The target is arsenate reductase (glutathione/glutaredoxin) from Poaceae.

Target sequence: MVRGNHRLAIIDVRDEERSYQAHIAGSHHFDSGSFAARMPELVQAASGKDTLVFHCALSQVRGPTCAQMFSDYLSETKEDSGIKNIMVLERGFNGWEASGQPVCRCTDAPCKGTCC

Starting antibody, VH and VL, each numbered sequentially from 1: VH: EVKLHQSGAELVNPGASVKISCKAPGYNLNFNIIEWVKQRPGHGLEWIGEIYFSSGSTNYNEKFKDKATFTADTSSNTAYMQLSSLTSDDSAVYYCAKNGPLYWGQGTTVTVSS VL: DIELTQSPSSMYASLGERVTITCKASQDIVNELNWFQQKPGKSPKTLIYHSSNLKDGVPSRFSGSGSGQDYSLIISSLEFEDMGIYYCLQLWDYPLTFGGGTKLELK

The two are predicted to dock like this:
């Protein structure tokens, strides 16, 4: 994924791991446990975005599940969100970190995109 | 009720190749990951690897990198695993599974004749 | 590779009994653990993901717990259809790895 793309948002659906690990700078935390209830909030957070990239630890279960759930939500409610692409980050956060990509450890909610 | 459908059982000669298909539901959604798993009696379950359905990116268990090759055809919503240079050790039930896995195919039995 | 050790390897239990099956990882896997059931001649059926999340359609008598390296699958009241082999699977790091299984038989 191209960092610095202002029309792209990264949606971190990790649960407790986010408190143990770092995160991708500027990522929005929508934990998988509360994701279904928070989908209207995600629509607002994605205002001005055309692409959402979901991830969890390895993006095996929670990432694809939440991505599918949100895709279905947009279709069922017929929300005019401007979202054109819903994607999953291959190898998740664990792959991102292992490949030496930059990480942030700030505690801001939401993350402001500046490395702590 | 997601169902993955795999191709049928194979009886093959040593040294041959076999190609197993796995048809995934959800034609309009390309963020699925297809896992491939080997099961032999007495040897448990082994993860062979995975393919990201839309991009075609693959990730292989090192043990199987010279044995298995994954492809995906998004137009037919089908993933494939080719097993090459078959030996008796390759006789097993092979599963495809998706998303983690949360959903499993019915399995494909491969028997390599002696 | 992350090793998963299941205990016991096999057990007998009576209908209505509470059953606990354990899975110990060789390192912290931060709740990235699935449980699945396989009946003879059948494909696996996933029960639990992320240590404790019950997959839709799985009976509520199944639950999962644990953290760090130590995880458990619990059947609160054993039913006849619960016979089979139970496996854990870690999804924290590649390669994905399975436990050796626990065979559950009726007494």
């Amino acid at each position: 994924m191209v960092r610095g793309n202002h029309r792209l948002a990264i949606i971190d659906v990790r649960d407790e791991e986010r408190s143990y690990q770092a995160h991708i700078a500027g990522s929005h935390h929508f934990d998988s446990g509360s994701f279904a209830a928070r989908m209207p909030e995600l629509v607002q957070a994605a205002s001005g975005k055309d692409t959402l990239v979901f991830h969890c630890a390895l993006s095996q279960v929670r990432g694809p599940t939440c991505a599918q759930m949100f895709s279905d939500y947009l279709s069922e409610t017929k929300e005019d969100s401007g979202i054109k692409n819903i994607m999953v980050l291959e190898r998740g956060f664990n792959g991102w970190e292992a490949s030496g990509q930059p990480v942030c450890r700030c505690t801001d909610a939401p993350c402001k995109g500046t490395c702590c | 009720e997601v169902k993955l459908h795999q191709s049928g059982a194979e009886l093959v000669n040593p040294g041959a190749s076999v190609k197993i298909s796995c048809k995934a539901p959800g034609y309009n959604l390309n963020f699925n990951i297809i896992e491939w798993v080997k099961q032999r009696p007495g040897h448990g379950l082994e993860w062979i690897g995975e393919i990201y359905f839309s991009s075609g990116s693959t990730n292989y268990n090192e043990k199987f990198k010279d044995k298995a090759t994954f492809t995906a055809d998004t137009s037919s919503n089908t993933a494939y695993m080719q097993l090459s240079s078959l030996t008796s050790d390759d006789s097993a039930v092979y599963y495809c599974a998706k998303n983690g896995p949360l959903y499993w195919g019915q399995g494909t039995t491969v028997t390599v004749s002696s | 590779d992350i090793e998963l050790t299941q205990s016991p390897s096999s057990m007998y239990a009576s209908l209505g009994e509470r059953v606990t099956i354990t899975c110990k990882a060789s390192q912290d896997i931060v709740n990235e653990l699935n449980w699945f059931q396989q009946k003879p001649g059948k494909s696996p059926k996933t029960l639990i993901y992320h240590s404790s999340n019950l997959k839709d359609g799985v009976p509520s008598r199944f639950s999962g717990s644990g953290s760090g390296q130590d995880y458990s699958l619990i059947i609160s009241s054993l039913e006849f259809e619960d016979m089979g082999i139970y496996y854990c699977l870690q999804l924290w790091d590649y390669p994905l790895t399975f436990g050796g299984g626990t065979k559950l038989e009726l007494k």

Every structure and every binding outcome described here is a computer prediction, not a laboratory measurement.

In VH, L102 packs on target V61, while in VL, L96 only grazes target L58 and Q60. What happens to the parent, meaning the best design so far, when a mutant combines L to A at position 102 of VH with L to E at position 96 of VL? The pair is predicted to impair binding, so the parent stays as it is. A102 has no steady contact with the target, and E96 keeps only a light touch on Q60. A is much smaller than L, which probably leaves V61 less well covered, but the two changes are not tested apart.

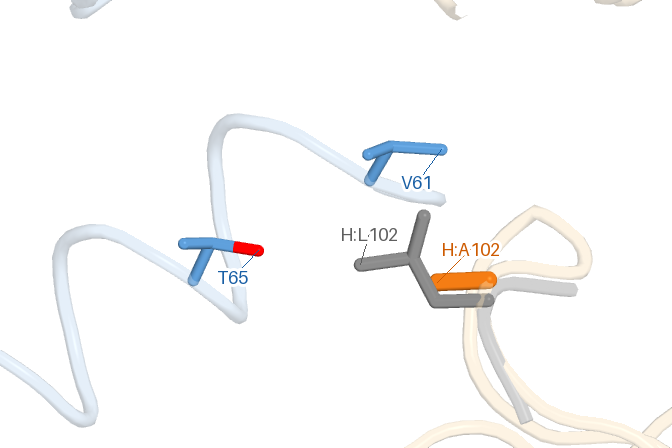
Close-up of L to A at position 102 of VH, with the old side chain in gray, the new one in orange and target residues V61 and T65 in blue. Here and below, any dashes link polar atoms that lie close in one sampled model; the text counts only contacts that most of the models share.

VL V30 packs on target E17 and Y20, and VL L91 packs on target Q60. How does a mutant fare with V to G at position 30 and L to N at position 91? It is expected to be a stronger binder than the parent and replaces it. N91 now hydrogen-bonds to Q60, while G30 makes only slight contact. Elsewhere, VH N99 gains a hydrogen bond to target T65 and VH N59 one to target R91, while VL Y94 loses its bond to Q60. The polar N can pair with Q60 as L cannot, which may help, though the gain belongs to the pair.

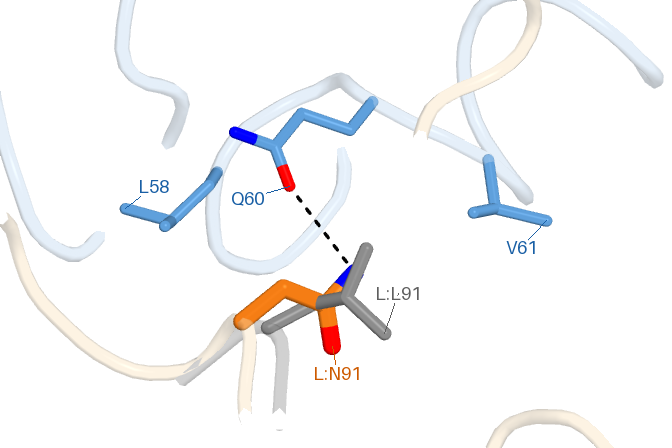
Close-up of L to N at position 91 of VL, near target residues L58, Q60 and V61.

Would larger side chains suit the same VL loop? The next mutant has G to I at position 30, where G barely meets target E16, E17 and Y20, and N to Y at position 31, where N hydrogen-bonds to E16. Binding is predicted to be impaired, and the parent is kept. I30 packs on E17 and Y31 packs on E16, but the hydrogen bond to E16 is gone. Losing that polar link to an acidic residue may outweigh the added packing.

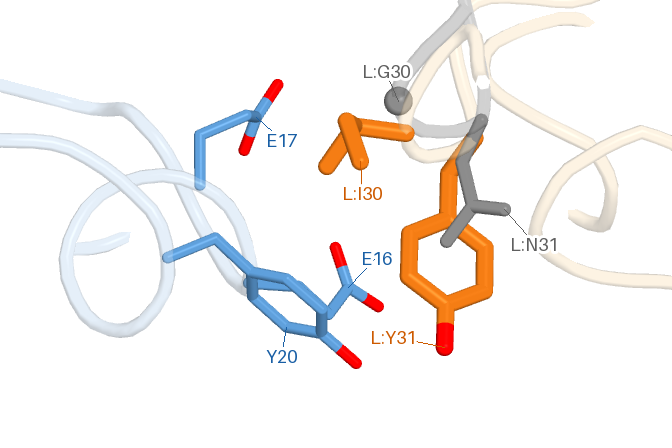
Close-up of G to I at position 30 and N to Y at position 31 of VL, with target residues E16, E17 and Y20.

VH T58 lies lightly against target R91, and VL Y94 packs on target L58 and R91. Can a mutant change T to E at position 58 and Y to V at position 94? It is expected to be a weaker binder, and neither change is carried forward. E58 finds no steady contact, despite a charge opposite to that of R91. V94 only brushes L58, probably because it is too small to replace the broad aromatic ring of Y.

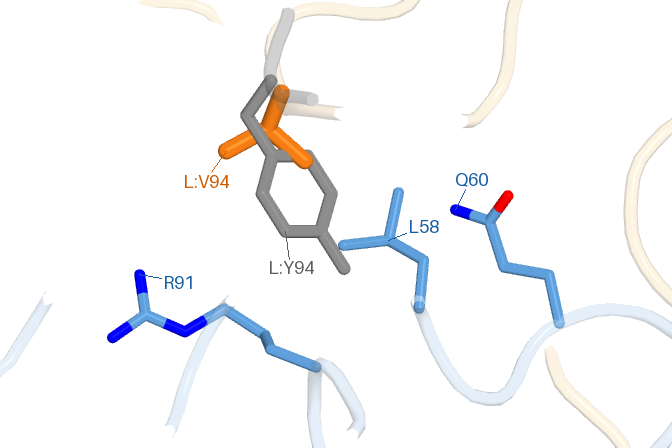
Close-up of Y to V at position 94 of VL, with target residues L58, Q60 and R91.

VH Y52 packs on target E90 and hydrogen-bonds to the backbone of R91. VL H50 hydrogen-bonds to target E16 and R62 and packs on R62. What do Y to Q at position 52 and E in place of H at position 50 do together? This mutant is predicted to be severely damaging, so the parent remains. Q52 bonds instead to the backbone of target V88. E50 forms a salt bridge with R62 but loses E16, and VL N31 loses its bond to E16 too. A new negative charge near acidic E16 is a likely part of the problem.

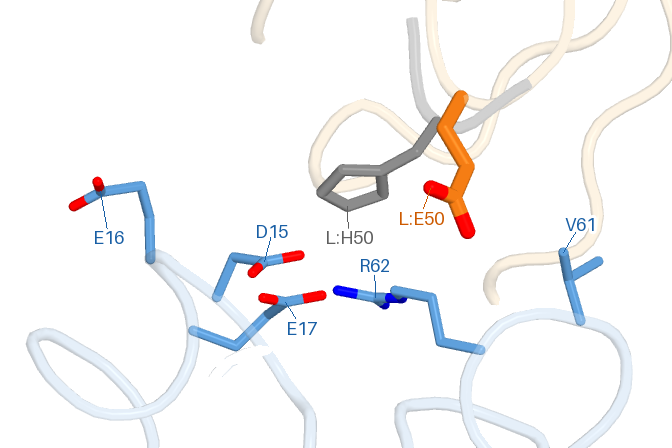
Close-up of H to E at position 50 of VL, with target residues D15, E16, E17, V61 and R62.

Suppose VH Y52, with its contacts to target E90 and R91, becomes S, and I33, which lightly touches target S59, Q60, P64 and V88, becomes S as well. Does the mutant gain or lose? It is predicted to improve binding, and both changes enter the new parent. S52 packs on E90 and hydrogen-bonds to it, while S33 has no steady contact. VH F31 now also packs on P64 and V88, though VH S57 loses its bond to E90. A small polar residue may suit acidic E90, but the pair is not separated.

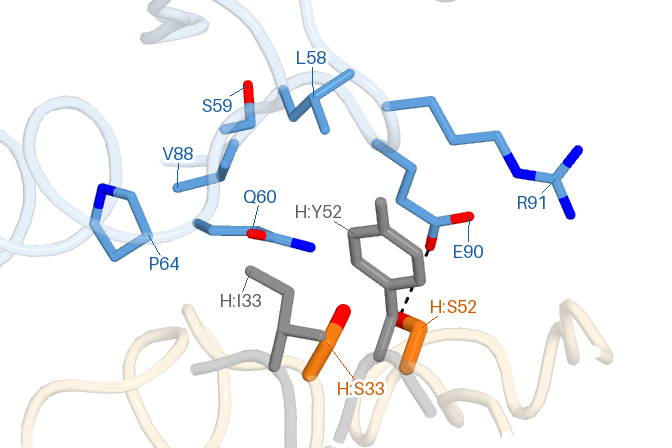
Close-up of Y to S at position 52 and I to S at position 33 of VH, with target residues L58, S59, Q60, P64, V88, E90 and R91.

VH F31 packs on target P64, A67, Q68, S71, I86 and V88; VL G30 only skims E16, E17 and Y20. Can F become L at position 31 while G becomes D at position 30? The mutant is predicted to be strongly damaging, and the parent is unchanged. L31 holds A67, Q68 and V88 and adds M87, but loses P64, S71 and I86. D30 bonds to Y20 yet sits close to E16 and E17, where like charges probably repel.

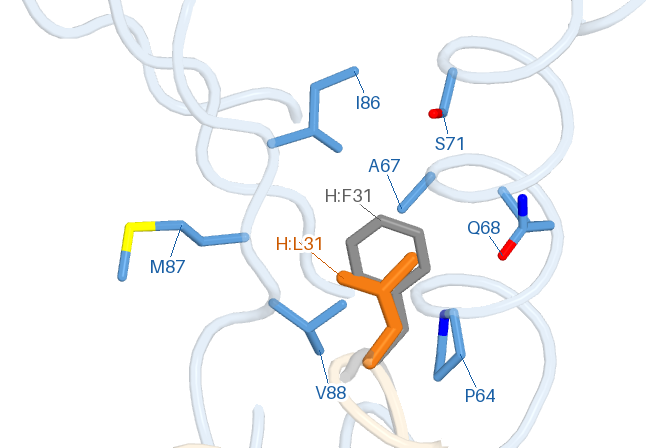
Close-up of F to L at position 31 of VH, with target residues P64, A67, Q68, S71, I86, M87 and V88.

VL E32 forms a salt bridge with target R62 and packs on A57, although E17 is close by. VH S52 packs on and hydrogen-bonds to E90. What follows from E to D at position 32 with S to Y at position 52? A much weaker binder is expected, and the parent holds. Y52 packs on E90 and bonds to the backbone of R91. D32 keeps the salt bridge but not the packing on A57, perhaps because D is shorter than E.

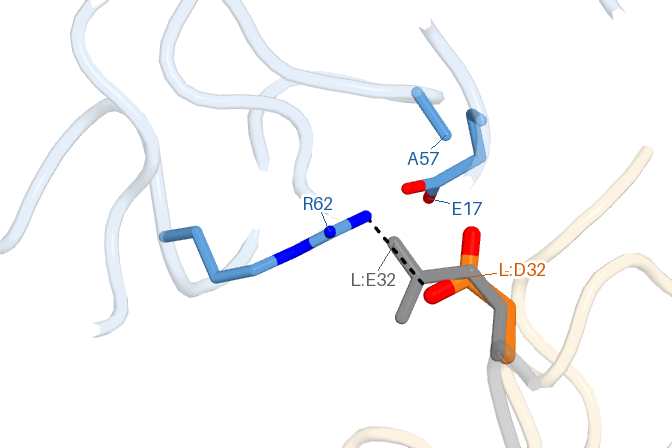
Close-up of E to D at position 32 of VL, with target residues E17, A57 and R62.

Now S to Y at position 52 of VH is paired with W to Y at position 92 of VL. W92 packs on target E17, Q21, A57 and N94, and its backbone hydrogen-bonds to N94. Is so much packing essential? The mutant is predicted to be tolerated, about level with the parent, which is retained. Y92 keeps the backbone bond but loses the steady packing, and Y52 again reaches E90 and R91. VH S57 regains a bond to E90. The contacts do not settle why the loss costs so little.

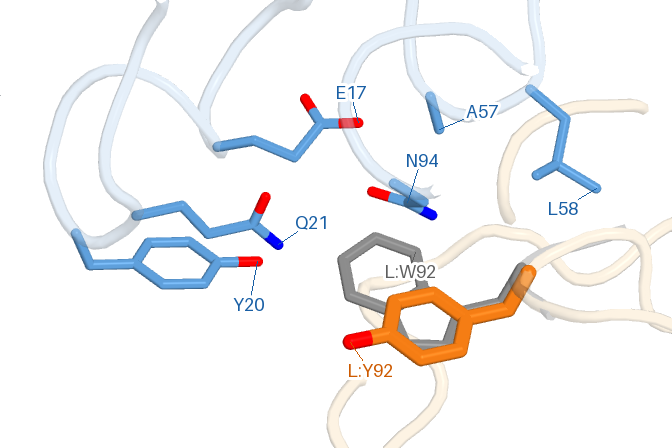
Close-up of W to Y at position 92 of VL, with target residues E17, Y20, Q21, A57, L58 and N94.

VH N99 hydrogen-bonds to target T65, and VL D93 lightly touches L58. Does the parent accept N to D at position 99 together with D to E at position 93? Binding is predicted to be impaired, so both changes are dropped. D99 loses the bond and only grazes Q60, V61 and P64; E93 stays much as D93 was. The negative charge of D may be unwelcome where neutral N sat.

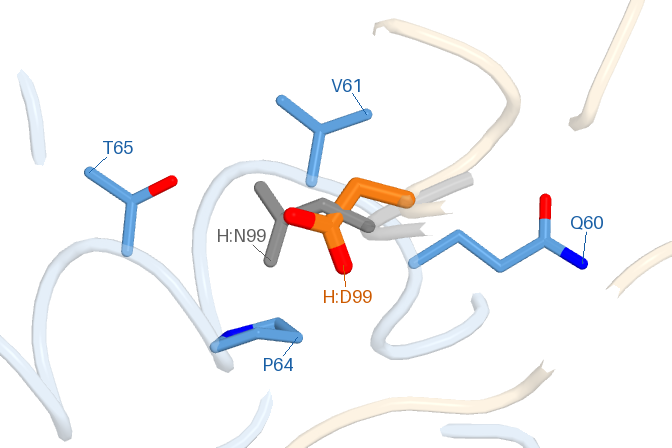
Close-up of N to D at position 99 of VH, with target residues Q60, V61, P64 and T65.

What if N99, still bonded to target T65, becomes E, and VL W92, with its broad packing, becomes Y again? This mutant is predicted to be highly damaging, and the parent stays in place. E99 makes only light contacts, and the backbone bond between VH G100 and target Q60 disappears. Y92 keeps N94 but not E17, Q21 or A57. Since W to Y was tolerated beside another change, the longer, charged E is the likelier culprit, though not a proven one.

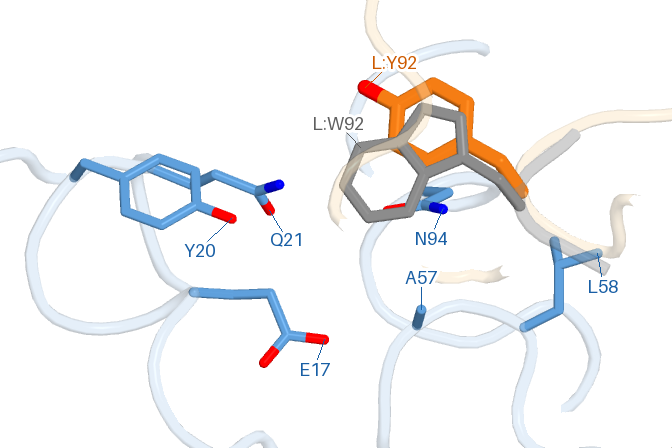
Close-up of W to Y at position 92 of VL in the mutant that also has N to E at position 99 of VH, with target residues E17, Y20, Q21, A57, L58 and N94.

Take VH L102, packed on target V61, and VL E32, paired with target R62. Can they become G and F? The mutant is predicted to be profoundly damaging, and the parent is kept. The model gives no trustworthy placement, so new contacts cannot be described. G has no side chain to cover V61 and F has no charge to pair with R62, so either loss could contribute.

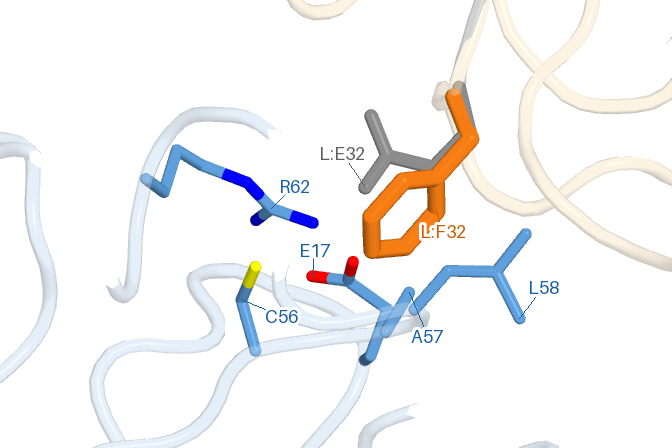
Close-up of E to F at position 32 of VL, laid onto the earlier design's pose, with target residues E17, C56, A57, L58 and R62.

VH G100 shares a backbone-to-backbone hydrogen bond with target Q60, and VL L96 packs on that same Q60. How does the parent respond to G to P at position 100 and L to Y at position 96? A far weaker binder is expected, and neither change is kept. Again the modelled arrangement is too uncertain to read contacts from. P is bulkier and stiffer than G, which may upset the backbone pairing.

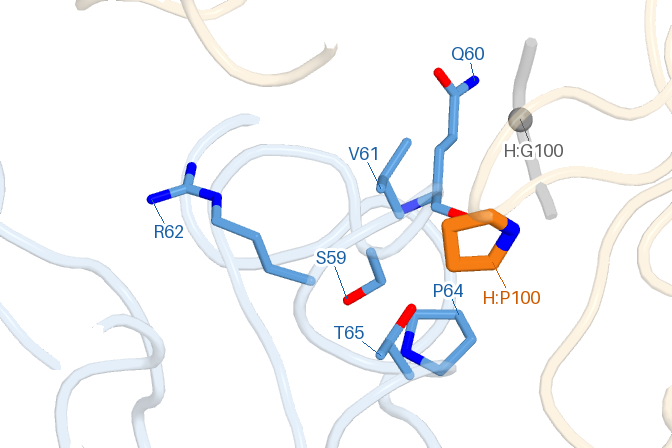
Close-up of G to P at position 100 of VH, laid onto the earlier design's pose, with target residues S59, Q60, V61, R62, P64 and T65.

VH E35 barely meets target Q60, while L102 packs on V61. What does a mutant do with E to L at position 35 and L to F at position 102? It is predicted to be advantageous and becomes the parent. F102 still packs on V61, and L35 still touches Q60 only lightly. VH N99 shifts its hydrogen bond from T65 to Q60 and packs there, as does VL N91. The larger aromatic F may cover V61 better, but the two changes share the credit.

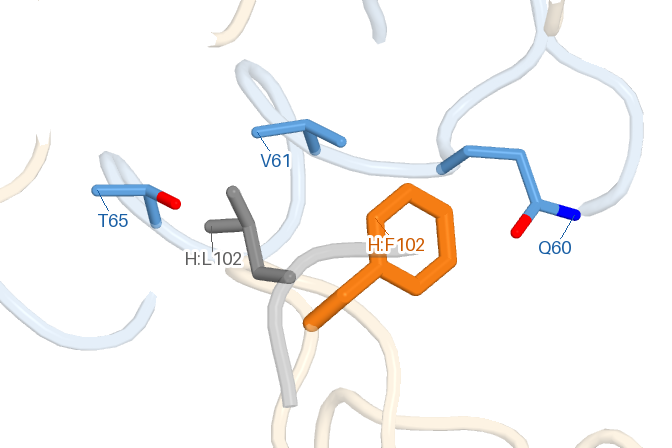
Close-up of L to F at position 102 of VH, with target residues Q60, V61 and T65.

VL H50 bonds to target E16 and R62, and N91 packs on Q60. Does the parent bear H to Q at position 50 and N to L at position 91? The mutant is predicted to be tolerated, with no clear gain or loss, so the parent is not replaced. Q50 still bonds to and packs on R62 but drops E16, and N31 loses E16 as well. L91 packs on Q60. Q, like N and L, adds no negative charge here, which may be why little changes.

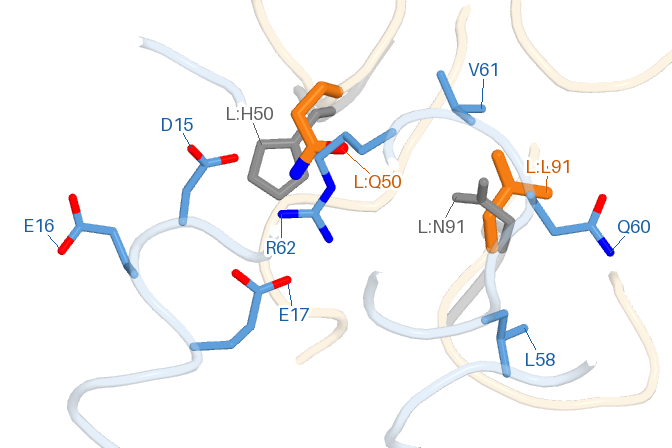
Close-up of H to Q at position 50 and N to L at position 91 of VL, with target residues D15, E16, E17, L58, Q60, V61 and R62.

Finally, can VH G100, with its backbone bond to target Q60, become L while VL N91, packed on Q60, becomes A? The mutant is predicted to be extremely damaging, and the parent stands. L100 packs on P64 and T65, but the backbone bond to Q60 is lost, as is N99's bond to Q60. A91 still packs on Q60. The bulk of L probably disturbs the close pairing that G allows.

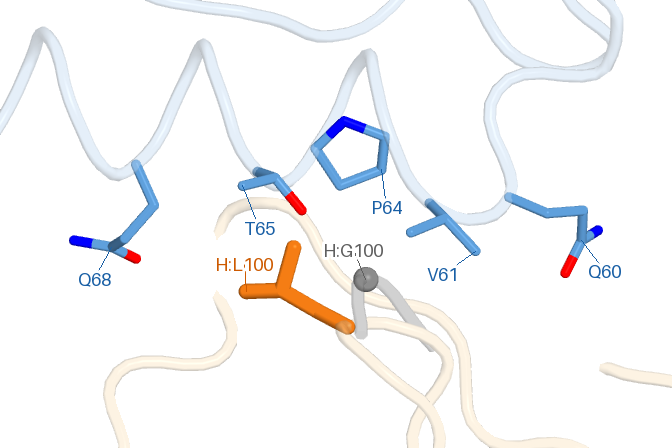
Close-up of G to L at position 100 of VH, with target residues Q60, V61, P64, T65 and Q68.

The best design overall is therefore the mutant that brought in L35 and F102, on top of S33 and S52 in VH and G30 and N91 in VL. It is predicted to bind far more strongly than the starting antibody.

Best design, VH and VL: VH: EVKLHQSGAELVNPGASVKISCKAPGYNLNFNSILWVKQRPGHGLEWIGEISFSSGSTNYNEKFKDKATFTADTSSNTAYMQLSSLTSDDSAVYYCAKNGPFYWGQGTTVTVSS VL: DIELTQSPSSMYASLGERVTITCKASQDIGNELNWFQQKPGKSPKTLIYHSSNLKDGVPSRFSGSGSGQDYSLIISSLEFEDMGIYYCLQNWDYPLTFGGGTKLELK

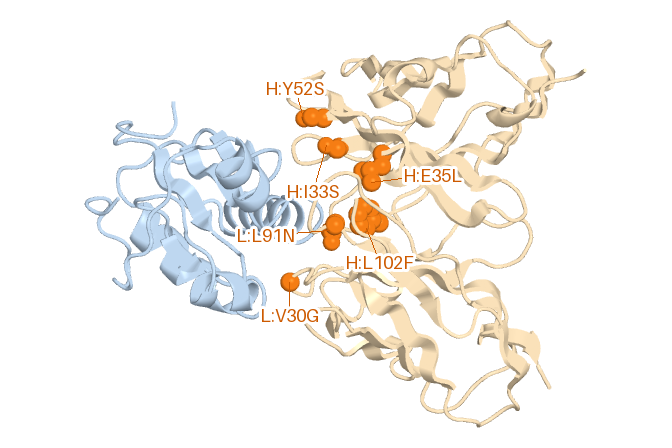
The whole final complex, with the target in pale blue, the binder in pale orange and the side chains that differ from the start as orange spheres.

What does this target want from a binder? The predictions favor a large hydrophobic side chain at VH 102 against V61, where F is in the best design and A and G appear only in losing pairs. They favor G at VH 100, since P and L both come with heavy losses, and neutral N at VH 99 rather than D or E. Aromatic F at VH 31 covers the patch from P64 to V88. At VH 52, S suits E90, though Y can be tolerated.

In VL, E32 pairs with R62, and both replacements, D and F, sit in badly losing mutants. N31 serves E16, position 30 seems best small and uncharged, and position 50 accepts H or Q. Y94 covers L58 and R91. W92 packs widely, yet Y is tolerated once; position 91 takes N or L.

The main thing to avoid is extra negative charge near E16 and E17, unless it can pair with R62 as E32 does. Even that pairing did not rescue E at position 50. Because every mutant carries two changes, these lessons are leanings, not isolated effects.